Client: The target is a bacterial Dabb family protein, with this sequence: MIKHIVFFKLSEDGMNQKDEIVNKLNNLKNEIDFIVDLEVGLNFAQEDRACDISLIVILNSKEDLEAYAVHDKHIPVVQFIKQYATESKVVDYEVK
The starting design is a 91-residue minibinder: SEEEIMERLKEILKEAVKEVARRRREAGETGEYSELEKLYILMKAWVAIRRLAPGYSDEEKIEMLRRLVKLMADYGIEIDFSNPDDVLFEV

Here is the predicted structure of the unmutated complex.
Amino acid sequence: MIKHIVFFKLSEDGMNQKDEIVNKLNNLKNEIDFIVDLEVGLNFAQEDRACDISLIVILNSKEDLEAYAVHDKHIPVVQFIKQYATESKVVDYEVK
Amino acid sequence: SEEEIMERLKEILKEAVKEVARRRREAGETGEYSELEKLYILMKAWVAIRRLAPGYSDEEKIEMLRRLVKLMADYGIEIDFSNPDDVLFEV
């Protein structure tokens, strides 16, 4: 089992779009049938070092992670968030 | 070898371009490729590079991608790949 974890920092314009970003990320669970689970979080701490949004995606395999990356429902979400995020950091790891 | 990896990548790129062309024909699309269509092709290439060249540095993999983007121009697909964050941006 794989955890795909991404933290985003948003631009000023991106902060105005944060609810739409969260909605698009949450919809991925319904649109990509091999996602085991998905969680989106909004940061509540107002600190310069903090990221603004967390995404946690649980997948069954590395093959599903590859399919996720190029999925027809994922690609438009990537394009949308790229307009509003200044940073994206990722950790991918296997869970026993 | 890097040459063998690039030949496999070129075939994968060709198949991604064919798939997009097929979708466009089925939808009656004409004119310029959309940004989503370009991003799809770019991401298919990037995922393939990560799978086939896992021992290469990020800089080396980005250069492989730049070489593939130049080939896309031969298919009439112009991609502005001046910023590597287009593929390093994870969601």
How does it sit?

Consultant: All structures and binding outcomes here are computed, not measured. The binder's second helix lies against the target's helices, with its Leu36, Leu39 and Met43 around target Ile75. Its tail, Phe89 to Val91, reaches the target's strands, and Val91 nestles among target Phe8, His74, Val78 and Ile81.

Client: Take the binder swaps L36W, R51M, F89V and E90M. On the target, Leu36 touches Ile75, Arg51 pairs with Glu66, Phe89 contacts Phe8 and Ile81, and Glu90's backbone hydrogen-bonds to Ser88.

Consultant: Predicted affinity decreases sharply, and no reliable pose emerges. Disturbing both helix and tail may be too much, but no single swap can be blamed.

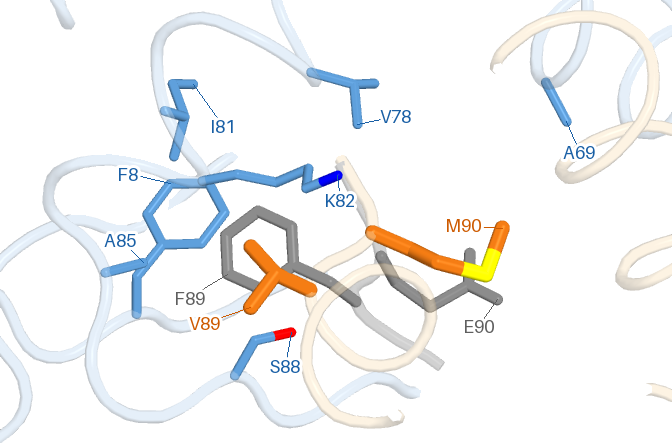
F89V and E90M near target Phe8, Ile81 and Ser88, with old side chains gray, new ones orange and target residues blue. Here and below, any dashes link polar atoms that lie close in one sampled model; a bond that most other predictions lack is treated as absent in the text.

Client: What about F89Y alone? Phe89 also rests against target Lys82, Ala85 and Ser88.

Consultant: Predicted affinity is essentially unchanged. Tyrosine leaves target Phe8 and Ile81 and hydrogen-bonds to the backbone of Ala85 and Thr86, perhaps an even trade.

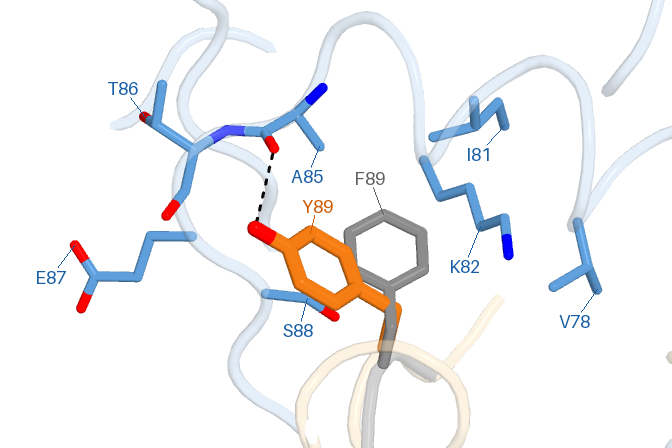
F89Y with target Ala85, Thr86 and Ser88.

Client: And R51E with E90P? Arg51 has its salt bridge, and Glu90 lies against target Val90.

Consultant: This design is expected to be a weaker binder. Proline keeps the bond to target Ser88, but Glu51 puts a negative charge beside target Glu66. Repulsion is plausible, though binder Val91 also loses target Ile81.

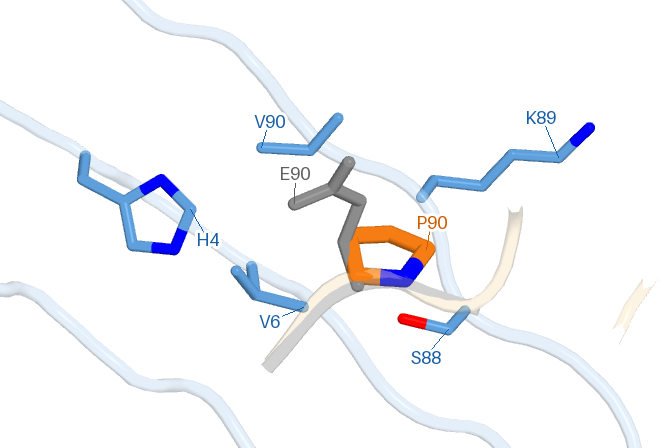
E90P with target Val6, Ser88 and Val90.

Client: M43Q replaces a methionine that touches target Ile75.

Consultant: Predicted affinity increases, making this the incumbent, the best design so far. Glutamine still touches Ile75, while binder Arg50 gains a salt bridge to target Asp92 and binder Val47 leaves target Val70. An amide may suit this spot better, although its own contacts don't show why.

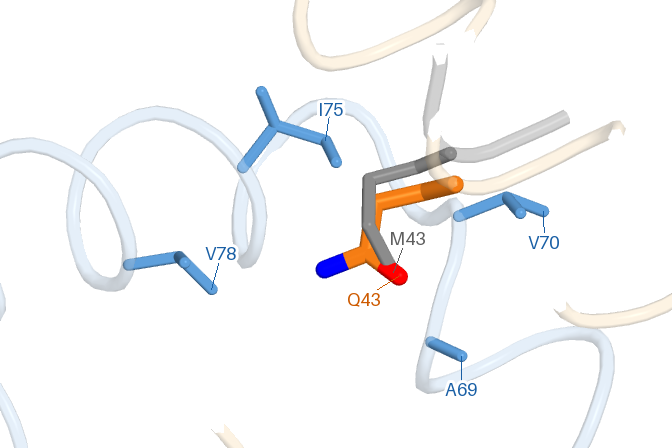
M43Q with target Ala69, Val70 and Ile75.

Client: How about E35S and F89I? Glu35 grazes target Gln79, and Phe89 spans target Phe8 to Ser88.

Consultant: The prediction hardly moves. Serine grazes Gln79 too, and isoleucine keeps only Lys82 and Ser88, so the ring seems dispensable. Binder Gln43 gains a hydrogen bond to the backbone of target Ala69.

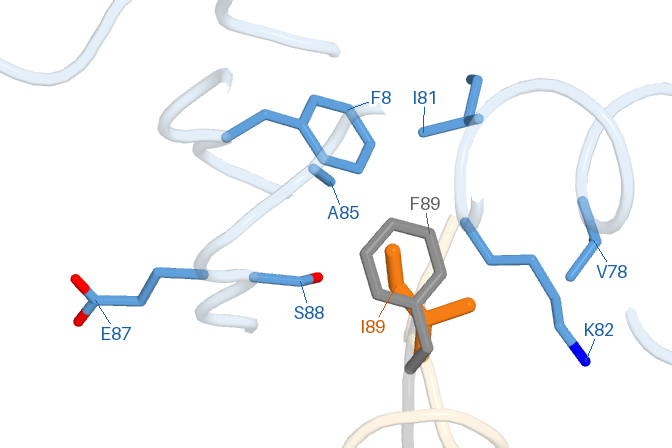
F89I with target Lys82 and Ser88.

Client: Suppose we pair Q43L, at target Ile75, with E90V, at target Ser88 and Val90.

Consultant: A much weaker binder is expected. Both keep those contacts, but binder Leu36, Leu39 and Arg50 lose target Ile75, Val78 and Asp92, respectively. The helix may be seated less well.

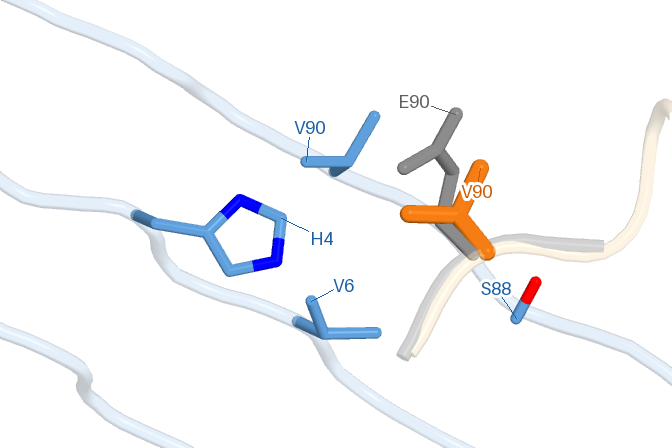
E90V with target Ser88 and Val90.

Client: Next come A45L and F89M. Ala45 has no lasting target contact, while Phe89 lies by target Phe8 and Ile81.

Consultant: Predicted affinity increases, and both join Gln43 in the incumbent. Methionine keeps the ring's partners except Phe8, and Gln43 bonds to target Ala69. Leu45 stays off the target. Methionine's flexibility or leucine's support of the helix could be responsible.

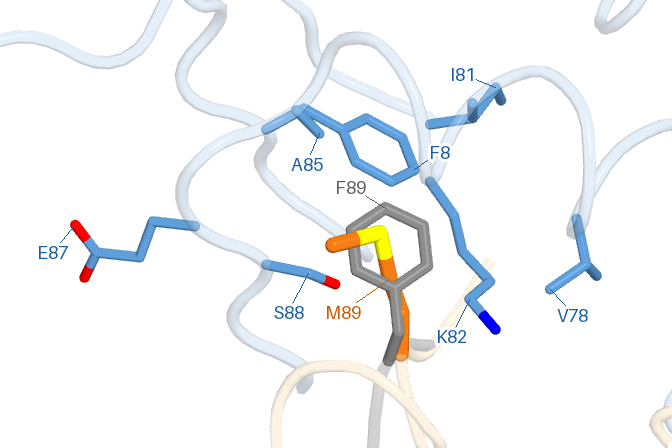
F89M with target Ile81, Lys82, Ala85 and Ser88.

Client: Consider R23Y, L39I, R50K and V91Y. Arg23 and Arg50 pair with target Asp72 and Asp92, Leu39 touches target Ile75, Val78 and Gln79, and Val91 occupies its pocket.

Consultant: Here predicted affinity decreases. Isoleucine keeps its partners, but both salt bridges go. Tyr91 loses a backbone bond to target His4 and spreads onto Lys82 and Ala85, which binder Met89 vacates, suggesting crowding.

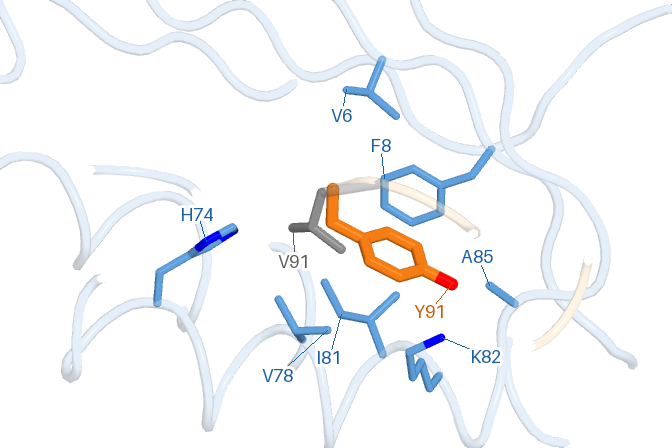
V91Y with target Phe8, Ile81, Lys82 and Ala85.

Client: What does Q43N do? Gln43 touches target Ile75 and bonds to Ala69.

Consultant: It gives a weaker predicted binder. Asparagine retains both contacts, so they don't explain the loss. The shorter side chain may reach them less comfortably.

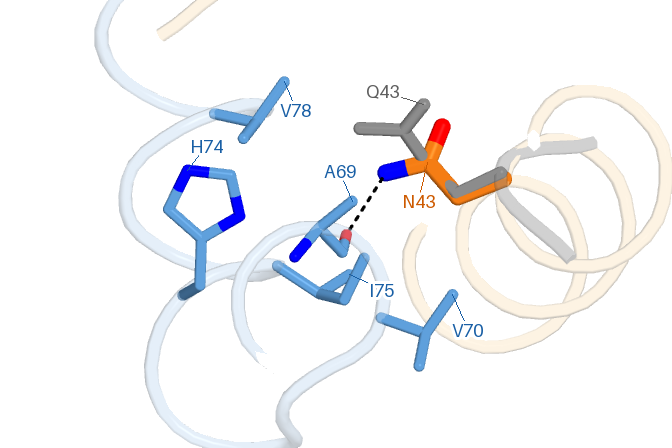
Q43N with target Ala69 and Ile75.

Client: Now Y40V, Q43E, E90I and V91L. On the target, Tyr40 brushes Ile75, Gln43 bonds to Ala69, Glu90 to Ser88, and Val91's backbone to His4, Tyr68 and His74.

Consultant: Predicted affinity decreases steeply. Val40 settles against Ile75, but the bonds to Ala69, Ser88, Tyr68 and His74 disappear. Charged glutamate cannot donate a hydrogen bond as glutamine does, and the tail probably fits less well too.

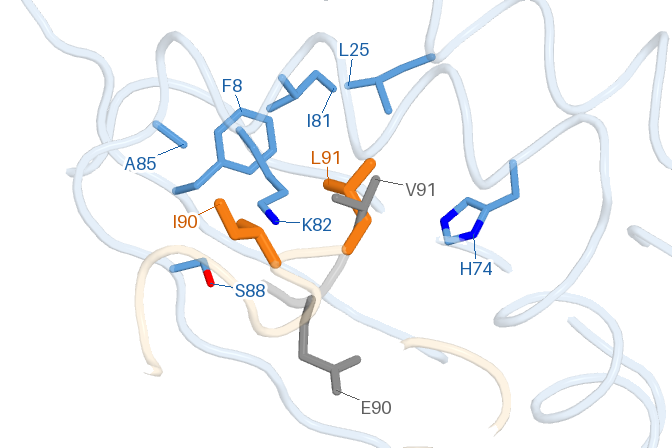
V91L and E90I with target Phe8, His74 and Ser88.

Client: And F81L, where the binder's phenylalanine has no regular target partner?

Consultant: Expected binding stays about level. Leucine has no partner either. The binder's links to target Ala69 and Asp92 vanish, suggesting neither is essential.

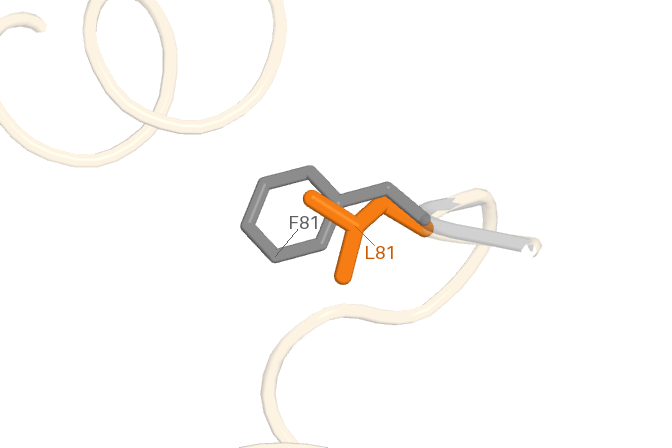
F81L, with no target residue close enough to draw.

Client: Y40S and V47A shrink a residue skimming target Ile75 and one touching target Glu66.

Consultant: There is little change in predicted affinity. Serine still skims Ile75 and alanine still meets Glu66, though binder Gln43 loses its Ala69 bond. Bulk appears unnecessary here.

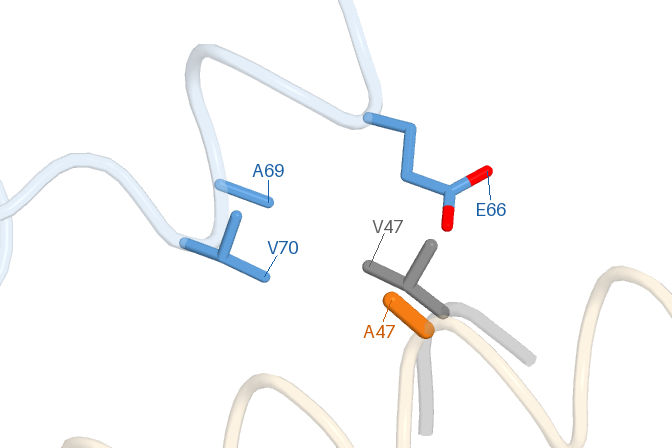
V47A with target Glu66, Ala69 and Val70.

Client: What of K44Y and V91I? Lys44 leans on target Val70, and Val91 sits against target Phe8 and His74.

Consultant: The pair is expected to bind more weakly. Tyrosine only brushes Val70, while isoleucine loses the packing against His74 and the bond to target Tyr68. Even slight extra bulk may strain the pocket, though either swap could be responsible.

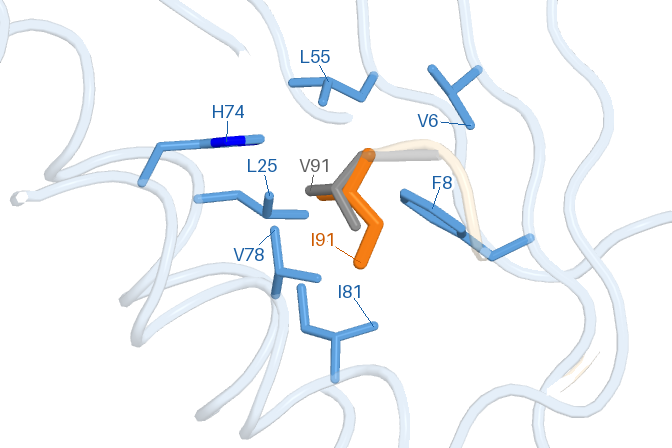
V91I with target Phe8, His74 and Ile81.

Client: Take V47Q, R50L, R51Q and V91D. Val47 and Arg51 contact target Glu66, Arg50 pairs with target Asp92, and Val91 fills the pocket.

Consultant: Predicted affinity decreases drastically, leaving no trustworthy pose. Burying aspartate among hydrophobic residues while removing salt bridges is probably costly.

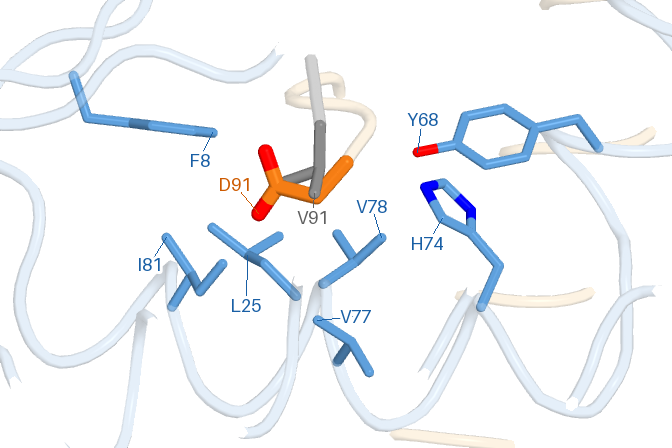
V91D laid onto the earlier design's pose, with target Phe8, Val78 and Ile81.

Client: Then R50K, K61R, I79V and D86Q. Arg50 pairs with target Asp92, Lys61 and Ile79 lack steady contacts, and Asp86 now just grazes target Lys82.

Consultant: This is expected to be a stronger binder, and all four swaps enter the incumbent. Gln86 hydrogen-bonds to the backbone of Lys82, and binder Val87's backbone also bonds to that lysine. The other new residues make no steady contact. Better anchoring ahead of the tail is a likely, but unisolated, cause.

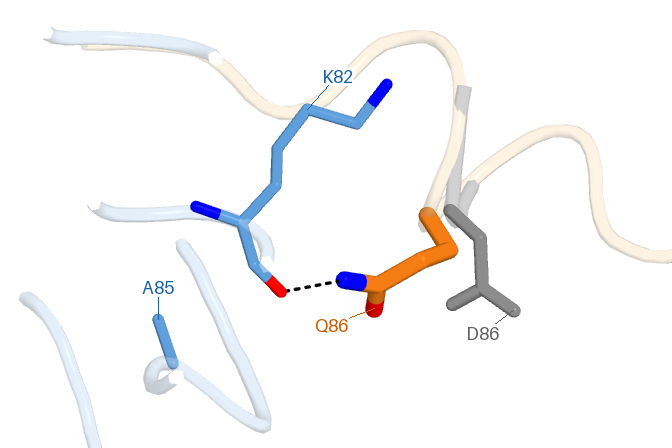
D86Q with target Lys82 and Ala85.

Client: What about E90V by itself, replacing the glutamate at target Ser88 and Val90?

Consultant: Predicted affinity holds steady. Valine keeps both and adds target Val6, so the backbone bond may matter more than the side chain. That points to Q43L in the earlier pairing, although the background differs.

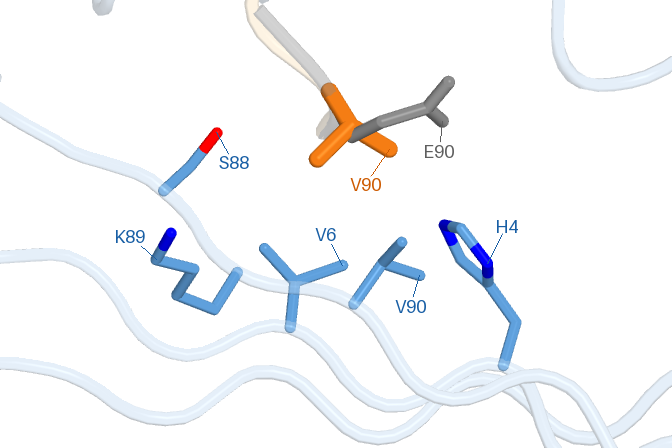
E90V with target Val6, Ser88 and Val90.

Client: Consider L39F, M89T, E90L and V91T. On the target, Leu39 touches Ile75, Met89 touches Lys82, Ala85 and Ser88, Glu90 meets Val90, and Val91 meets Phe8.

Consultant: A far weaker binder is predicted. Phenylalanine keeps its contacts, but the tail rearranges. Thr89 loses methionine's partners, Leu90 turns to target Lys82, and Thr91 leaves target Phe8, Val78 and Ile81. Despite hydrogen-bonding to target His74, threonine may be too polar there.

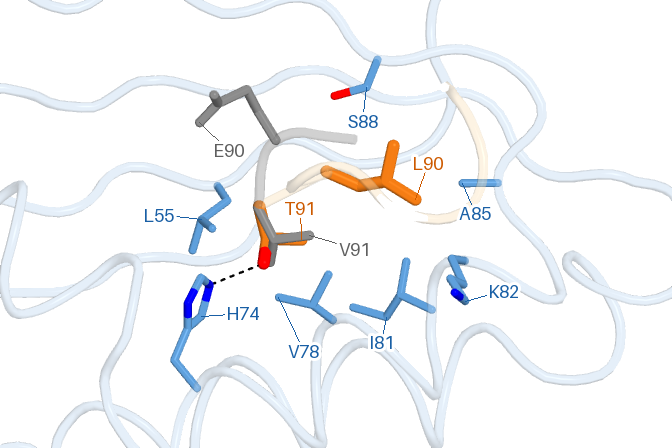
V91T and E90L with target His74, Ile81 and Lys82.

Client: And R51K, at the salt bridge with target Glu66?

Consultant: Predicted affinity is much the same, so the incumbent keeps arginine. Lysine preserves the bridge, suggesting either positive residue serves.

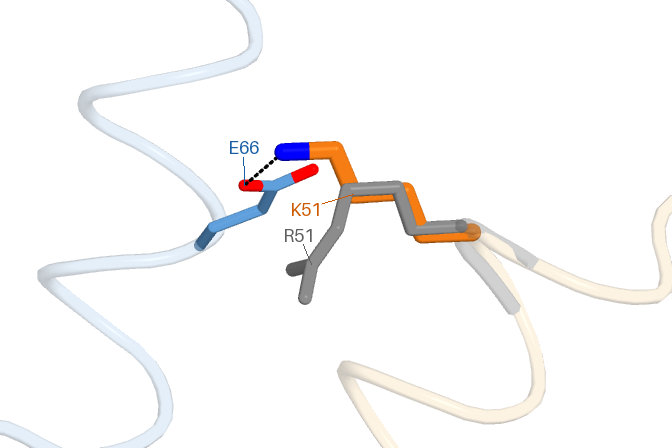
R51K with target Glu66.

Client: Which design comes out best?

Consultant: The one carrying M43Q, A45L, R50K, K61R, I79V, D86Q and F89M. It has a confidently modelled interface and is expected to bind far more strongly than the start: SEEEIMERLKEILKEAVKEVARRRREAGETGEYSELEKLYILQKLWVAIKRLAPGYSDEERIEMLRRLVKLMADYGIEVDFSNPDQVLMEV

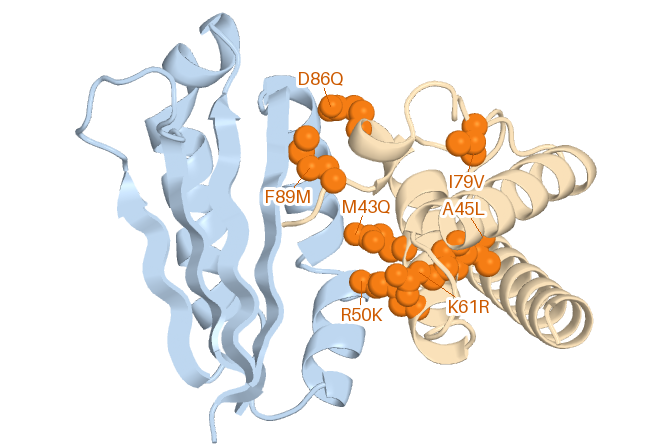
The final complex, with the target pale blue, the binder pale orange and changed side chains as orange spheres.

Client: So what does this target want from a binder?

Consultant: The predictions favor leucines at binder positions 36 and 39 around target Ile75, with glutamine at 43 rather than methionine or asparagine. They favor positive residues at 23 and 51, facing target Asp72 and Glu66, and a glutamine at 86 that reaches target Lys82.

In the tail, methionine suits 89, though aromatic rings are tolerated, and 90 can vary while its backbone bonds to target Ser88. Small, hydrophobic Val91 is the safest fit for the pocket at target Phe8: every design replacing it fares worse, although always alongside other swaps. With the same caveat, the predictions argue against leucine or glutamate at 43 and a negative charge facing target Glu66.